# Mutating a nanobody against a Kordiimonas DUF427 protein

A tryptophan on a β-strand, with several tyrosines in the surrounding site, marks the surface studied here on a DUF427 domain-containing protein from Kordiimonas. The binder was a 118-residue nanobody, numbered sequentially along its chain. Every structure and every statement about binding below came from computational prediction, not measurement.

Target sequence: MPVKHNNETVNGPGYAKNPDHQVNCENVTIDIKVSAAGVLLSRAQNAILLTETGYSPQYYVPRSAINFDALKEISLSTYCPFKGQARYWAIKDDEEDTPVLWGYDDPYLEVKQLSACAAFYTDRVEFRVTE

Starting nanobody: QVQLVETGGGLVQPGGSLKLSCAASGSISDFGAVGWYRQAPGKQRELVATMDTGDNINSEDSVKGRFTISRDNAKNTVYLQMNSLKPEDTAVYYCNAVGYPGRSENYWGQGTQVTVSS

Here is the predicted structure of the unmutated complex.
Amino acid sequence: MPVKHNNETVNGPGYAKNPDHQVNCENVTIDIKVSAAGVLLSRAQNAILLTETGYSPQYYVPRSAINFDALKEISLSTYCPFKGQARYWAIKDDEEDTPVLWGYDDPYLEVKQLSACAAFYTDRVEFRVTE
Amino acid sequence: QVQLVETGGGLVQPGGSLKLSCAASGSISDFGAVGWYRQAPGKQRELVATMDTGDNINSEDSVKGRFTISRDNAKNTVYLQMNSLKPEDTAVYYCNAVGYPGRSENYWGQGTQVTVSS
Repeated sequence: MPVKHNNETVNGPGYAKNPDHQVNCENVTIDIKVSAAGVLLSRAQNAILLTETGYSPQYYVPRSAINFDALKEISLSTYCPFKGQARYWAIKDDEEDTPVLWGYDDPYLEVKQLSACAAFYTDRVEFRVTE
Repeated sequence: QVQLVETGGGLVQPGGSLKLSCAASGSISDFGAVGWYRQAPGKQRELVATMDTGDNINSEDSVKGRFTISRDNAKNTVYLQMNSLKPEDTAVYYCNAVGYPGRSENYWGQGTQVTVSS
């Protein structure tokens, strides 16, 4: 059965007001290891390197490589007119619900490959990259 | 740095209403989401309601139908209309604003006390 993604054939509406905005997704072969307080959160051998106007580059790792058992979804949601609605996760026993991971379940066409991935706040976890 | 200042708290009888306001010192349209949280004594801070820039609202089940979040971008103000108040709504209510994914912005106000008591 096809997976229904309402935005996967829809261009991000932000480009109407900001036509010079750029988002680029590049598949990279890279070794990423993510941990927090001695718990492994992710080990990935590939990622999407996302570059975007006004942001530092971000690695999006496959959700299949993320230890969601160590994480909890939190109620925070944000909306980007170029990527879609983001949802967030925190470390499971973090009583402050500080976000450490975000993802787009239904991203716009230009970034549709992000739906299978999520990105870490690299300043809130131990994030290591080796070529 | 953005400052958030809550007003509108107070003492109210069960079944009453209050409207909280959160004035921001900067543009609230620059944040990925704005919202209200509350903390009762001895309890963890919990979500009440959030609103993103796409007007998607996320509300805690116990306040759905009673509390309404809204915003006025021109006034840089976020509101929480609270109706049918119950004693269990007693808490300090905090305004919150967070940046888009990957940004570090996470601002909290100092809170406003809401007390629901006969």

In the starting model, the nanobody's CDR3 lay against target Trp102, Tyr55, Leu76, Tyr79 and Tyr121, while CDR2 met Ser75, Thr78, Tyr79 and Gln85. Each variant was built on, and compared with, the best design so far, called the template. All mutations were in the nanobody.

## 1. p.Ser104Trp

Ser104, in CDR3, only grazed target Arg124. With tryptophan there, predicted binding was weaker. The indole packed against target Leu76, Pro99, Tyr121 and Arg124, but binder Gly102 lost its backbone hydrogen bond to Tyr121 and binder Arg103 left Tyr55. Accommodating the ring probably displaced the neighbouring loop residues.

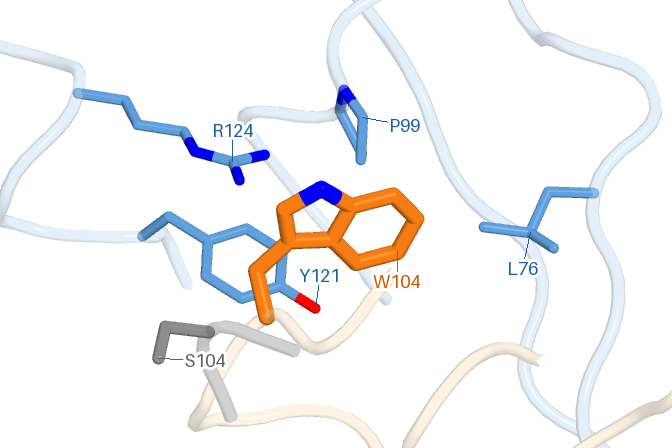
The p.Ser104Trp mutation, with the old side chain gray, the new one orange, and target Leu76, Pro99, Tyr121 and Arg124 blue. Each close-up shows one of several predicted models, with close polar atoms joined by dashes; the description keeps to bonds found in a majority of the models.

## 2. p.Gly102Lys

The backbone of CDR3 Gly102 hydrogen-bonded to target Tyr121. The lysine variant underperformed severely in silico. Lysine bonded to target Gln58 and lay on Trp102, and binder Gly32 gained a backbone bond with Tyr79, but the Tyr121 bond disappeared and binder Val98 came off Leu76. The loop may have needed glycine's small size or backbone freedom.

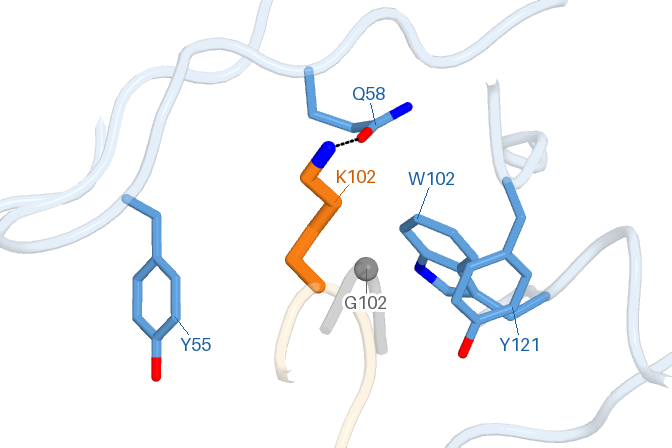
Mutation p.Gly102Lys beside target Tyr55, Gln58, Trp102 and Tyr121.

## 3. p.Gly32Ala

In CDR1, Gly32 made marginal contact with target Ser77, Thr78 and Tyr79. Alanine was predicted to stabilize the complex, and this variant became the template. Its methyl group rested on Thr78, while binder Asp52 and Asn56 gained hydrogen bonds to target Gln85. The methyl plausibly filled a small gap and steadied the adjacent CDR2.

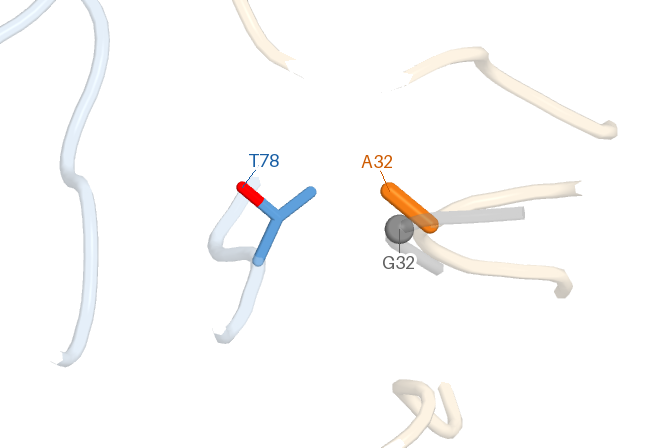
Mutation p.Gly32Ala next to target Thr78.

## 4. p.Tyr100Gly

In this template, CDR3 Tyr100 leaned on target Tyr55. The predicted effect of removing its side chain was positive, and the glycine was carried forward. Gly100 formed a backbone hydrogen bond to target Tyr121, and binder Ser104 gained a bond to Asp123. Without the ring, the main chain could apparently settle where its polar groups found partners.

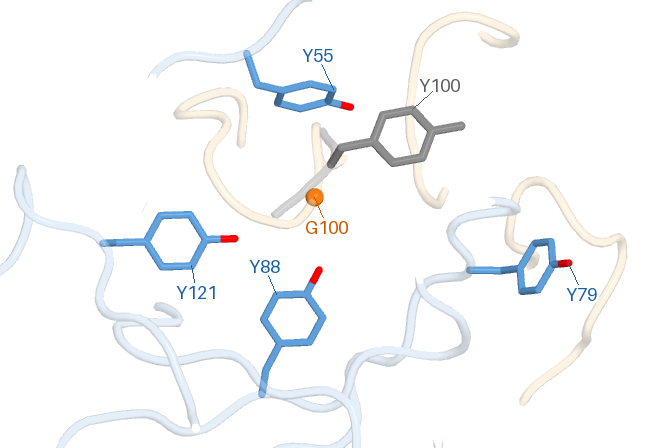
Mutation p.Tyr100Gly among target Tyr55, Tyr79, Tyr88 and Tyr121.

## 5. p.Gly100Leu

Leucine replaced Gly100, whose backbone bonded to target Tyr121. This variant was predicted to bind far more weakly. Leucine packed on target Tyr55, as tyrosine had, and the Tyr121 bond shifted to binder Gly102. Binder Ser104 lost its bonds to target Asp123 and Arg124. Bulk at position 100, aromatic or aliphatic, seemed to prevent the loop from seating well.

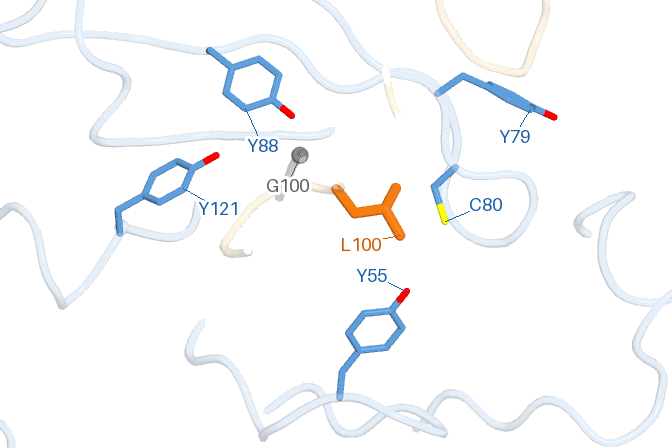
Mutation p.Gly100Leu with target Tyr55, Tyr79, Cys80, Tyr88 and Tyr121.

## 6. p.Arg103Leu

Arg103 of CDR3 rested against target Tyr55. Leucine underperformed in silico, although it packed on the same ring. The contacts did not explain the difference, but arginine's flat, charged guanidinium group may suit a tyrosine better than a branched hydrocarbon does.

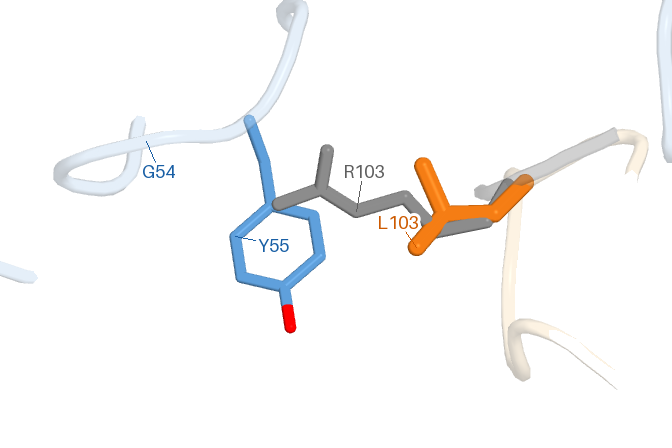
Mutation p.Arg103Leu near target Gly54 and Tyr55.

## 7. p.Gly54Pro

The binder's Gly54, in CDR2, brushed target Tyr79. Proline left predicted binding essentially unchanged and was not adopted. Its ring packed on Tyr79, while binder Ser104 lost its bond to target Asp123. The gain and loss may have cancelled, or both may have mattered little.

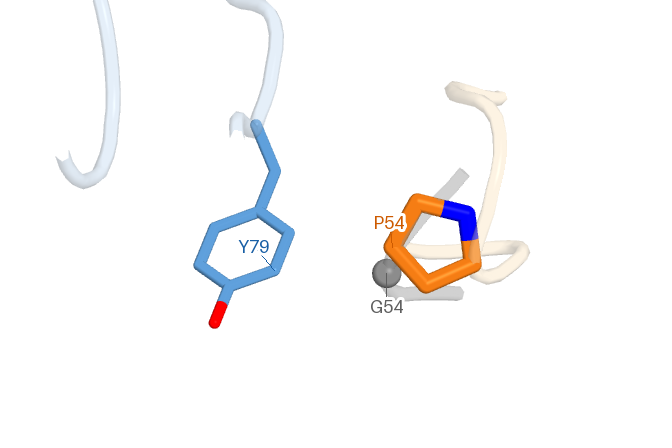
Mutation p.Gly54Pro beside target Tyr79.

## 8. p.Gly102Asn

Gly102 of CDR3 now only skimmed target Gln58, Trp102 and Tyr121. Asparagine was predicted to destabilize the complex. It packed on target Tyr55 and Trp102 and bonded to the Ser56 backbone, but framework Arg45 lost its bond to the backbone of target Glu96. As with lysine, new local contacts apparently came at the expense of the wider fit.

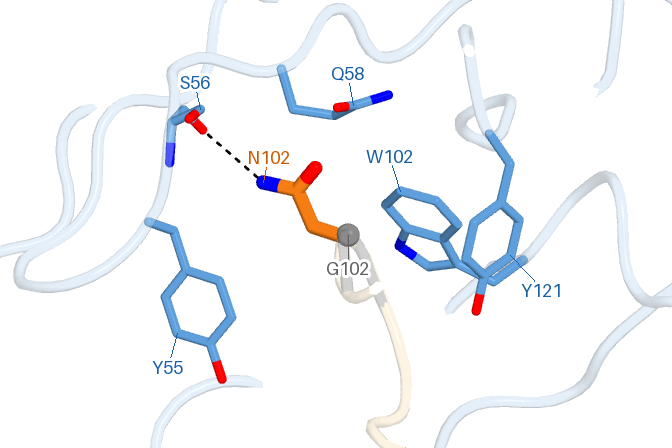
Mutation p.Gly102Asn amid target Tyr55, Ser56, Gln58, Trp102 and Tyr121.

## 9. p.Asn56Arg + p.Val98Phe

Asn56 in CDR2 hydrogen-bonded to target Gln85, and Val98 in CDR3 packed on Leu76. With both replaced, predicted binding was stronger, and the pair entered the template. Arg56 lay against target Tyr79, while Phe98 spanned Leu76, Thr78, Tyr88 and Pro99. Framework Leu47 also reached Leu76, although Arg45 lost its bond to the Glu96 backbone. Phenylalanine plausibly covered a largely nonpolar patch more fully, and arginine often pairs well with aromatic rings, but their contributions could not be separated.

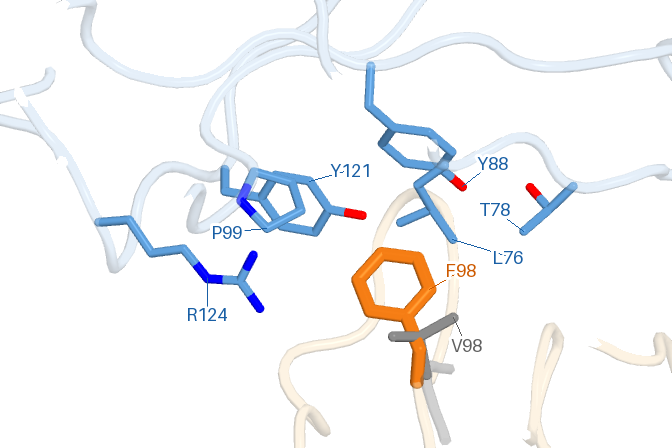
The p.Val98Phe mutation of this pair, with target Leu76, Thr78, Tyr88, Pro99, Tyr121 and Arg124.

## 10. p.Pro101Met

Pro101 in CDR3 sat against target Tyr88 and Trp102. For methionine, the predicted effect was strongly negative. It packed on target Tyr55 and Trp102 and made a backbone hydrogen bond to Tyr88, while binder Leu47 parted from Leu76. A flexible chain probably could not replace a compact ring that both fitted the aromatics and constrained the loop.

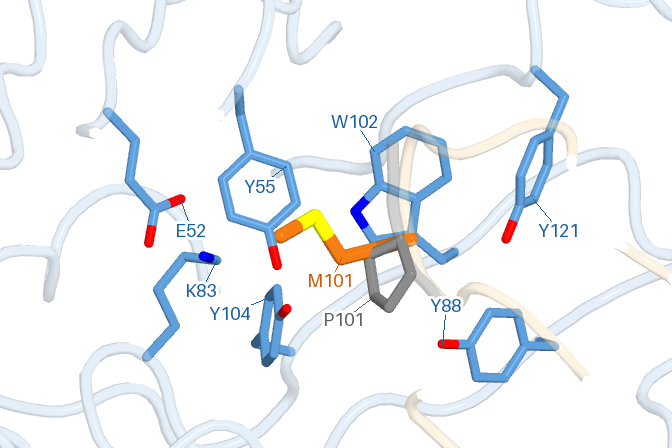
Mutation p.Pro101Met, with target residues including Tyr55, Tyr88 and Trp102.

## 11. p.Arg56Trp

CDR2 Arg56 packed on target Tyr79. The tryptophan variant was predicted to bind more weakly. The indole gave up Tyr79 and scarcely reached Gln85, although binder Asp52 gained a bond to the Tyr79 backbone. A rigid ring presumably could not follow the path taken by arginine's long side chain.

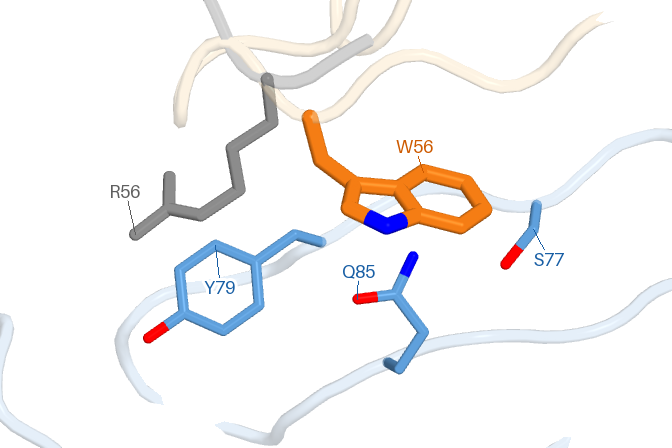
Mutation p.Arg56Trp near target Ser77, Tyr79 and Gln85.

## 12. p.Ala32Gly + p.Gly102Arg

Ala32 in CDR1 rested on target Thr78, and Gly102 in CDR3 lay lightly against Tyr55, Gln58, Trp102 and Tyr121. Together, the mutations made predicted binding much weaker. Gly32 barely reached Thr78, whereas Arg102 packed on target Tyr55, Gln58 and Trp102 and bonded to the Ser56 backbone. Binder Tyr37 and Ser104 gained contacts, but Arg45 lost a salt bridge with target Glu96, Leu47 left Leu76, and Asn58 released the Ser75 backbone. Earlier variants suggested that both mutations could have contributed.

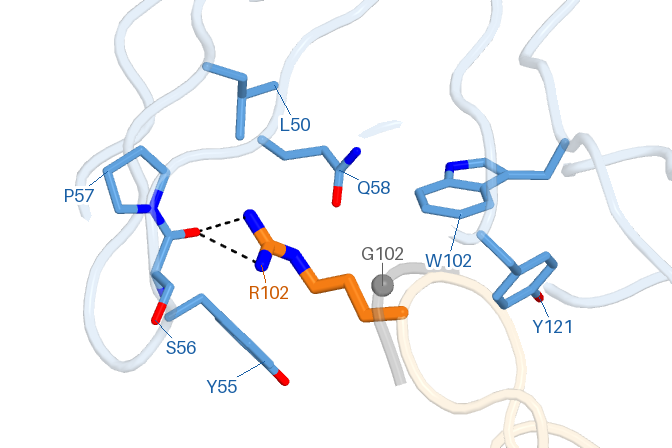
The p.Gly102Arg mutation of this pair, with target residues including Tyr55, Ser56, Gln58 and Trp102.

## 13. p.Asn106Tyr

Asn106, late in CDR3, hovered near target Thr98, Pro99 and Arg124. Tyrosine underperformed the template in silico. It packed on Thr98 and Pro99, and binder Phe98 gained contact with Tyr121, but binder Ser104 lost its bond to Asp123. That bond had also vanished in p.Gly54Pro without a net cost, so the cause remained uncertain.

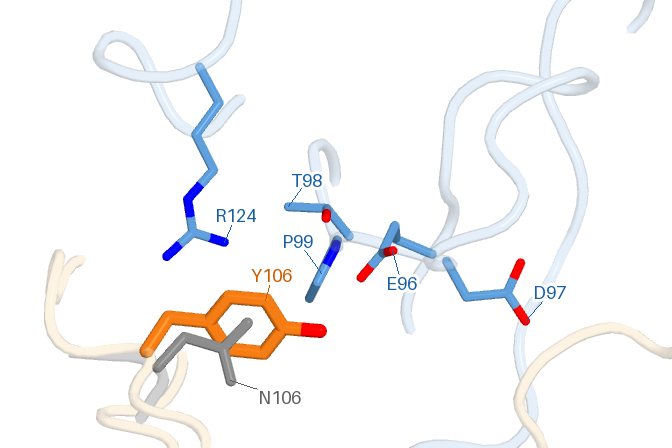
Mutation p.Asn106Tyr beside target Glu96, Asp97, Thr98, Pro99 and Arg124.

## 14. p.Pro101Lys

Lysine took the place of CDR3 Pro101, the partner of target Tyr88 and Trp102. The change was predicted to destabilize the complex greatly. No reliable binding arrangement emerged, so new contacts could not be assigned. As with methionine, losing proline's shape was a likely cause, perhaps compounded by burying a charge.

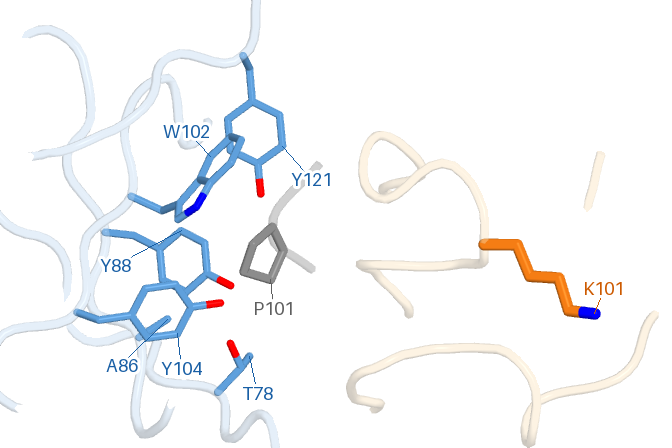
Mutation p.Pro101Lys laid onto the template's pose, with target residues including Tyr88, Trp102 and Tyr121.

## 15. p.Ala33Lys

Ala33 in CDR1 only just met target Leu76 and Thr78. Predicted binding fell sharply with lysine. The side chain packed on Thr78 and bonded to the target's Ser77 backbone, and binder Asp52 and Thr53 gained contacts with Tyr79 and Pro81, respectively. However, binder Arg45, Leu47 and Asn58 lost their holds on Glu96, Leu76 and Ser75. The long side chain may have tilted the nanobody away from these anchors.

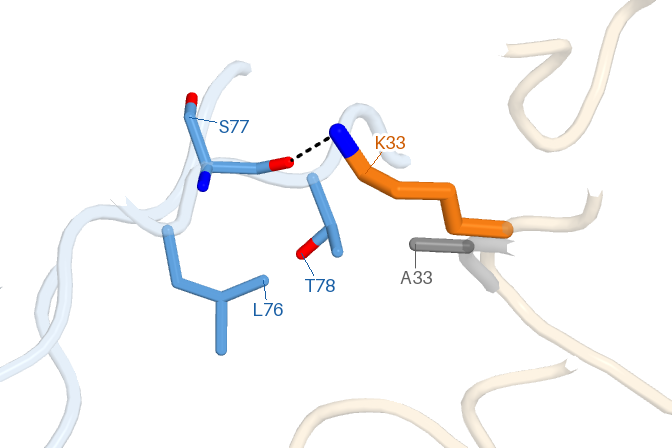
Mutation p.Ala33Lys against target Leu76, Ser77 and Thr78.

## 16. p.Gly100Leu

Gly100, still bonded through its backbone to target Tyr121, was changed to leucine in the template containing Arg56 and Phe98. The predicted effect was again strongly negative. Leucine lay on target Tyr55, and CDR2 gained contacts with Tyr79 and Gln85. The Tyr121 bond was lost, as were binder Ser104's bonds to Asp123 and Arg124 and Leu47's packing on Leu76. The repeated pattern suggested that bulk here unseated the loop in either background.

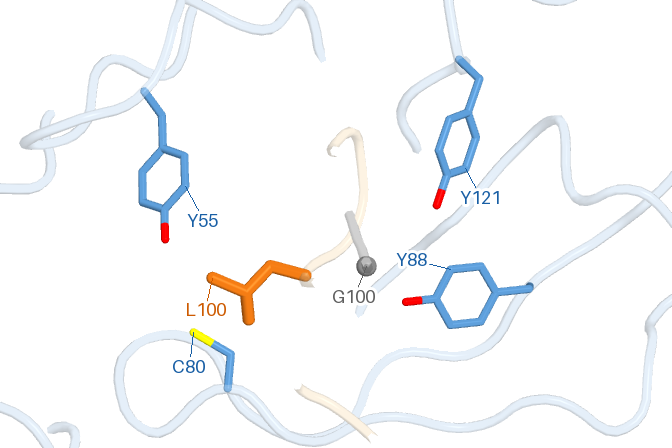
Mutation p.Gly100Leu with target Tyr55, Cys80, Tyr88 and Tyr121.

## The resulting design and what the target favored

The best design was variant 9, carrying p.Gly32Ala + p.Asn56Arg + p.Val98Phe + p.Tyr100Gly. It far outperformed the starting nanobody in silico, and its interface was modelled with confidence.

Final nanobody: QVQLVETGGGLVQPGGSLKLSCAASGSISDFAAVGWYRQAPGKQRELVATMDTGDRINSEDSVKGRFTISRDNAKNTVYLQMNSLKPEDTAVYYCNAFGGPGRSENYWGQGTQVTVSS

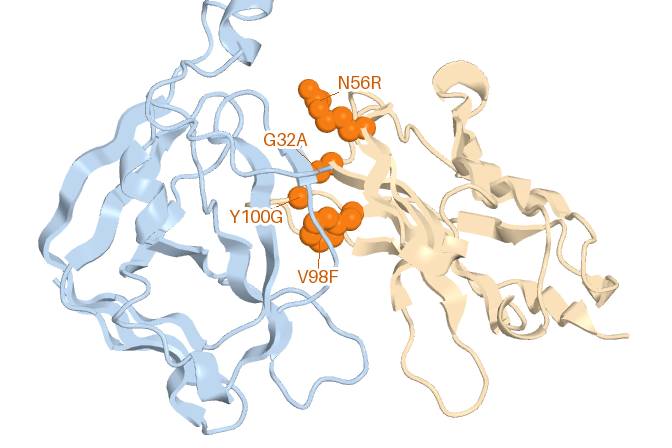
The whole final complex, with the target pale blue, the nanobody pale orange, and side chains that differ from the start as orange spheres.

The predictions favored a compact CDR3 tip. Binder Pro101 supplied a rigid ring against target Tyr88 and Trp102, with glycine on either side, and the Gly100 backbone bonded to Tyr121. Next came arginine at 103, lying on target Tyr55 and bonding to the Gly54 backbone, and a small polar serine at 104, bonding to Asp123 and Arg124.

Outside that tip, the models preferred alanine at binder positions 32 and 33, beside target Thr78. Phenylalanine at 98, over target Leu76, Thr78, Tyr88 and Pro99, and arginine at 56, on Tyr79, were favored as a pair. Binder Gln44, Arg45, Leu47 and Asn58 completed the interface at target Asp97, Glu96, Leu76 and Ser75, respectively, although none was itself mutated.

The predictions argued against adding side chains at binder positions 100 and 102, putting flexible chains in place of Pro101, and introducing lysine at 33, leucine at 103 or large aromatics at 56, 104 and 106. Extra local contacts often accompanied weaker predicted binding, so the models favored mutations that filled available space while keeping the rest of the interface seated.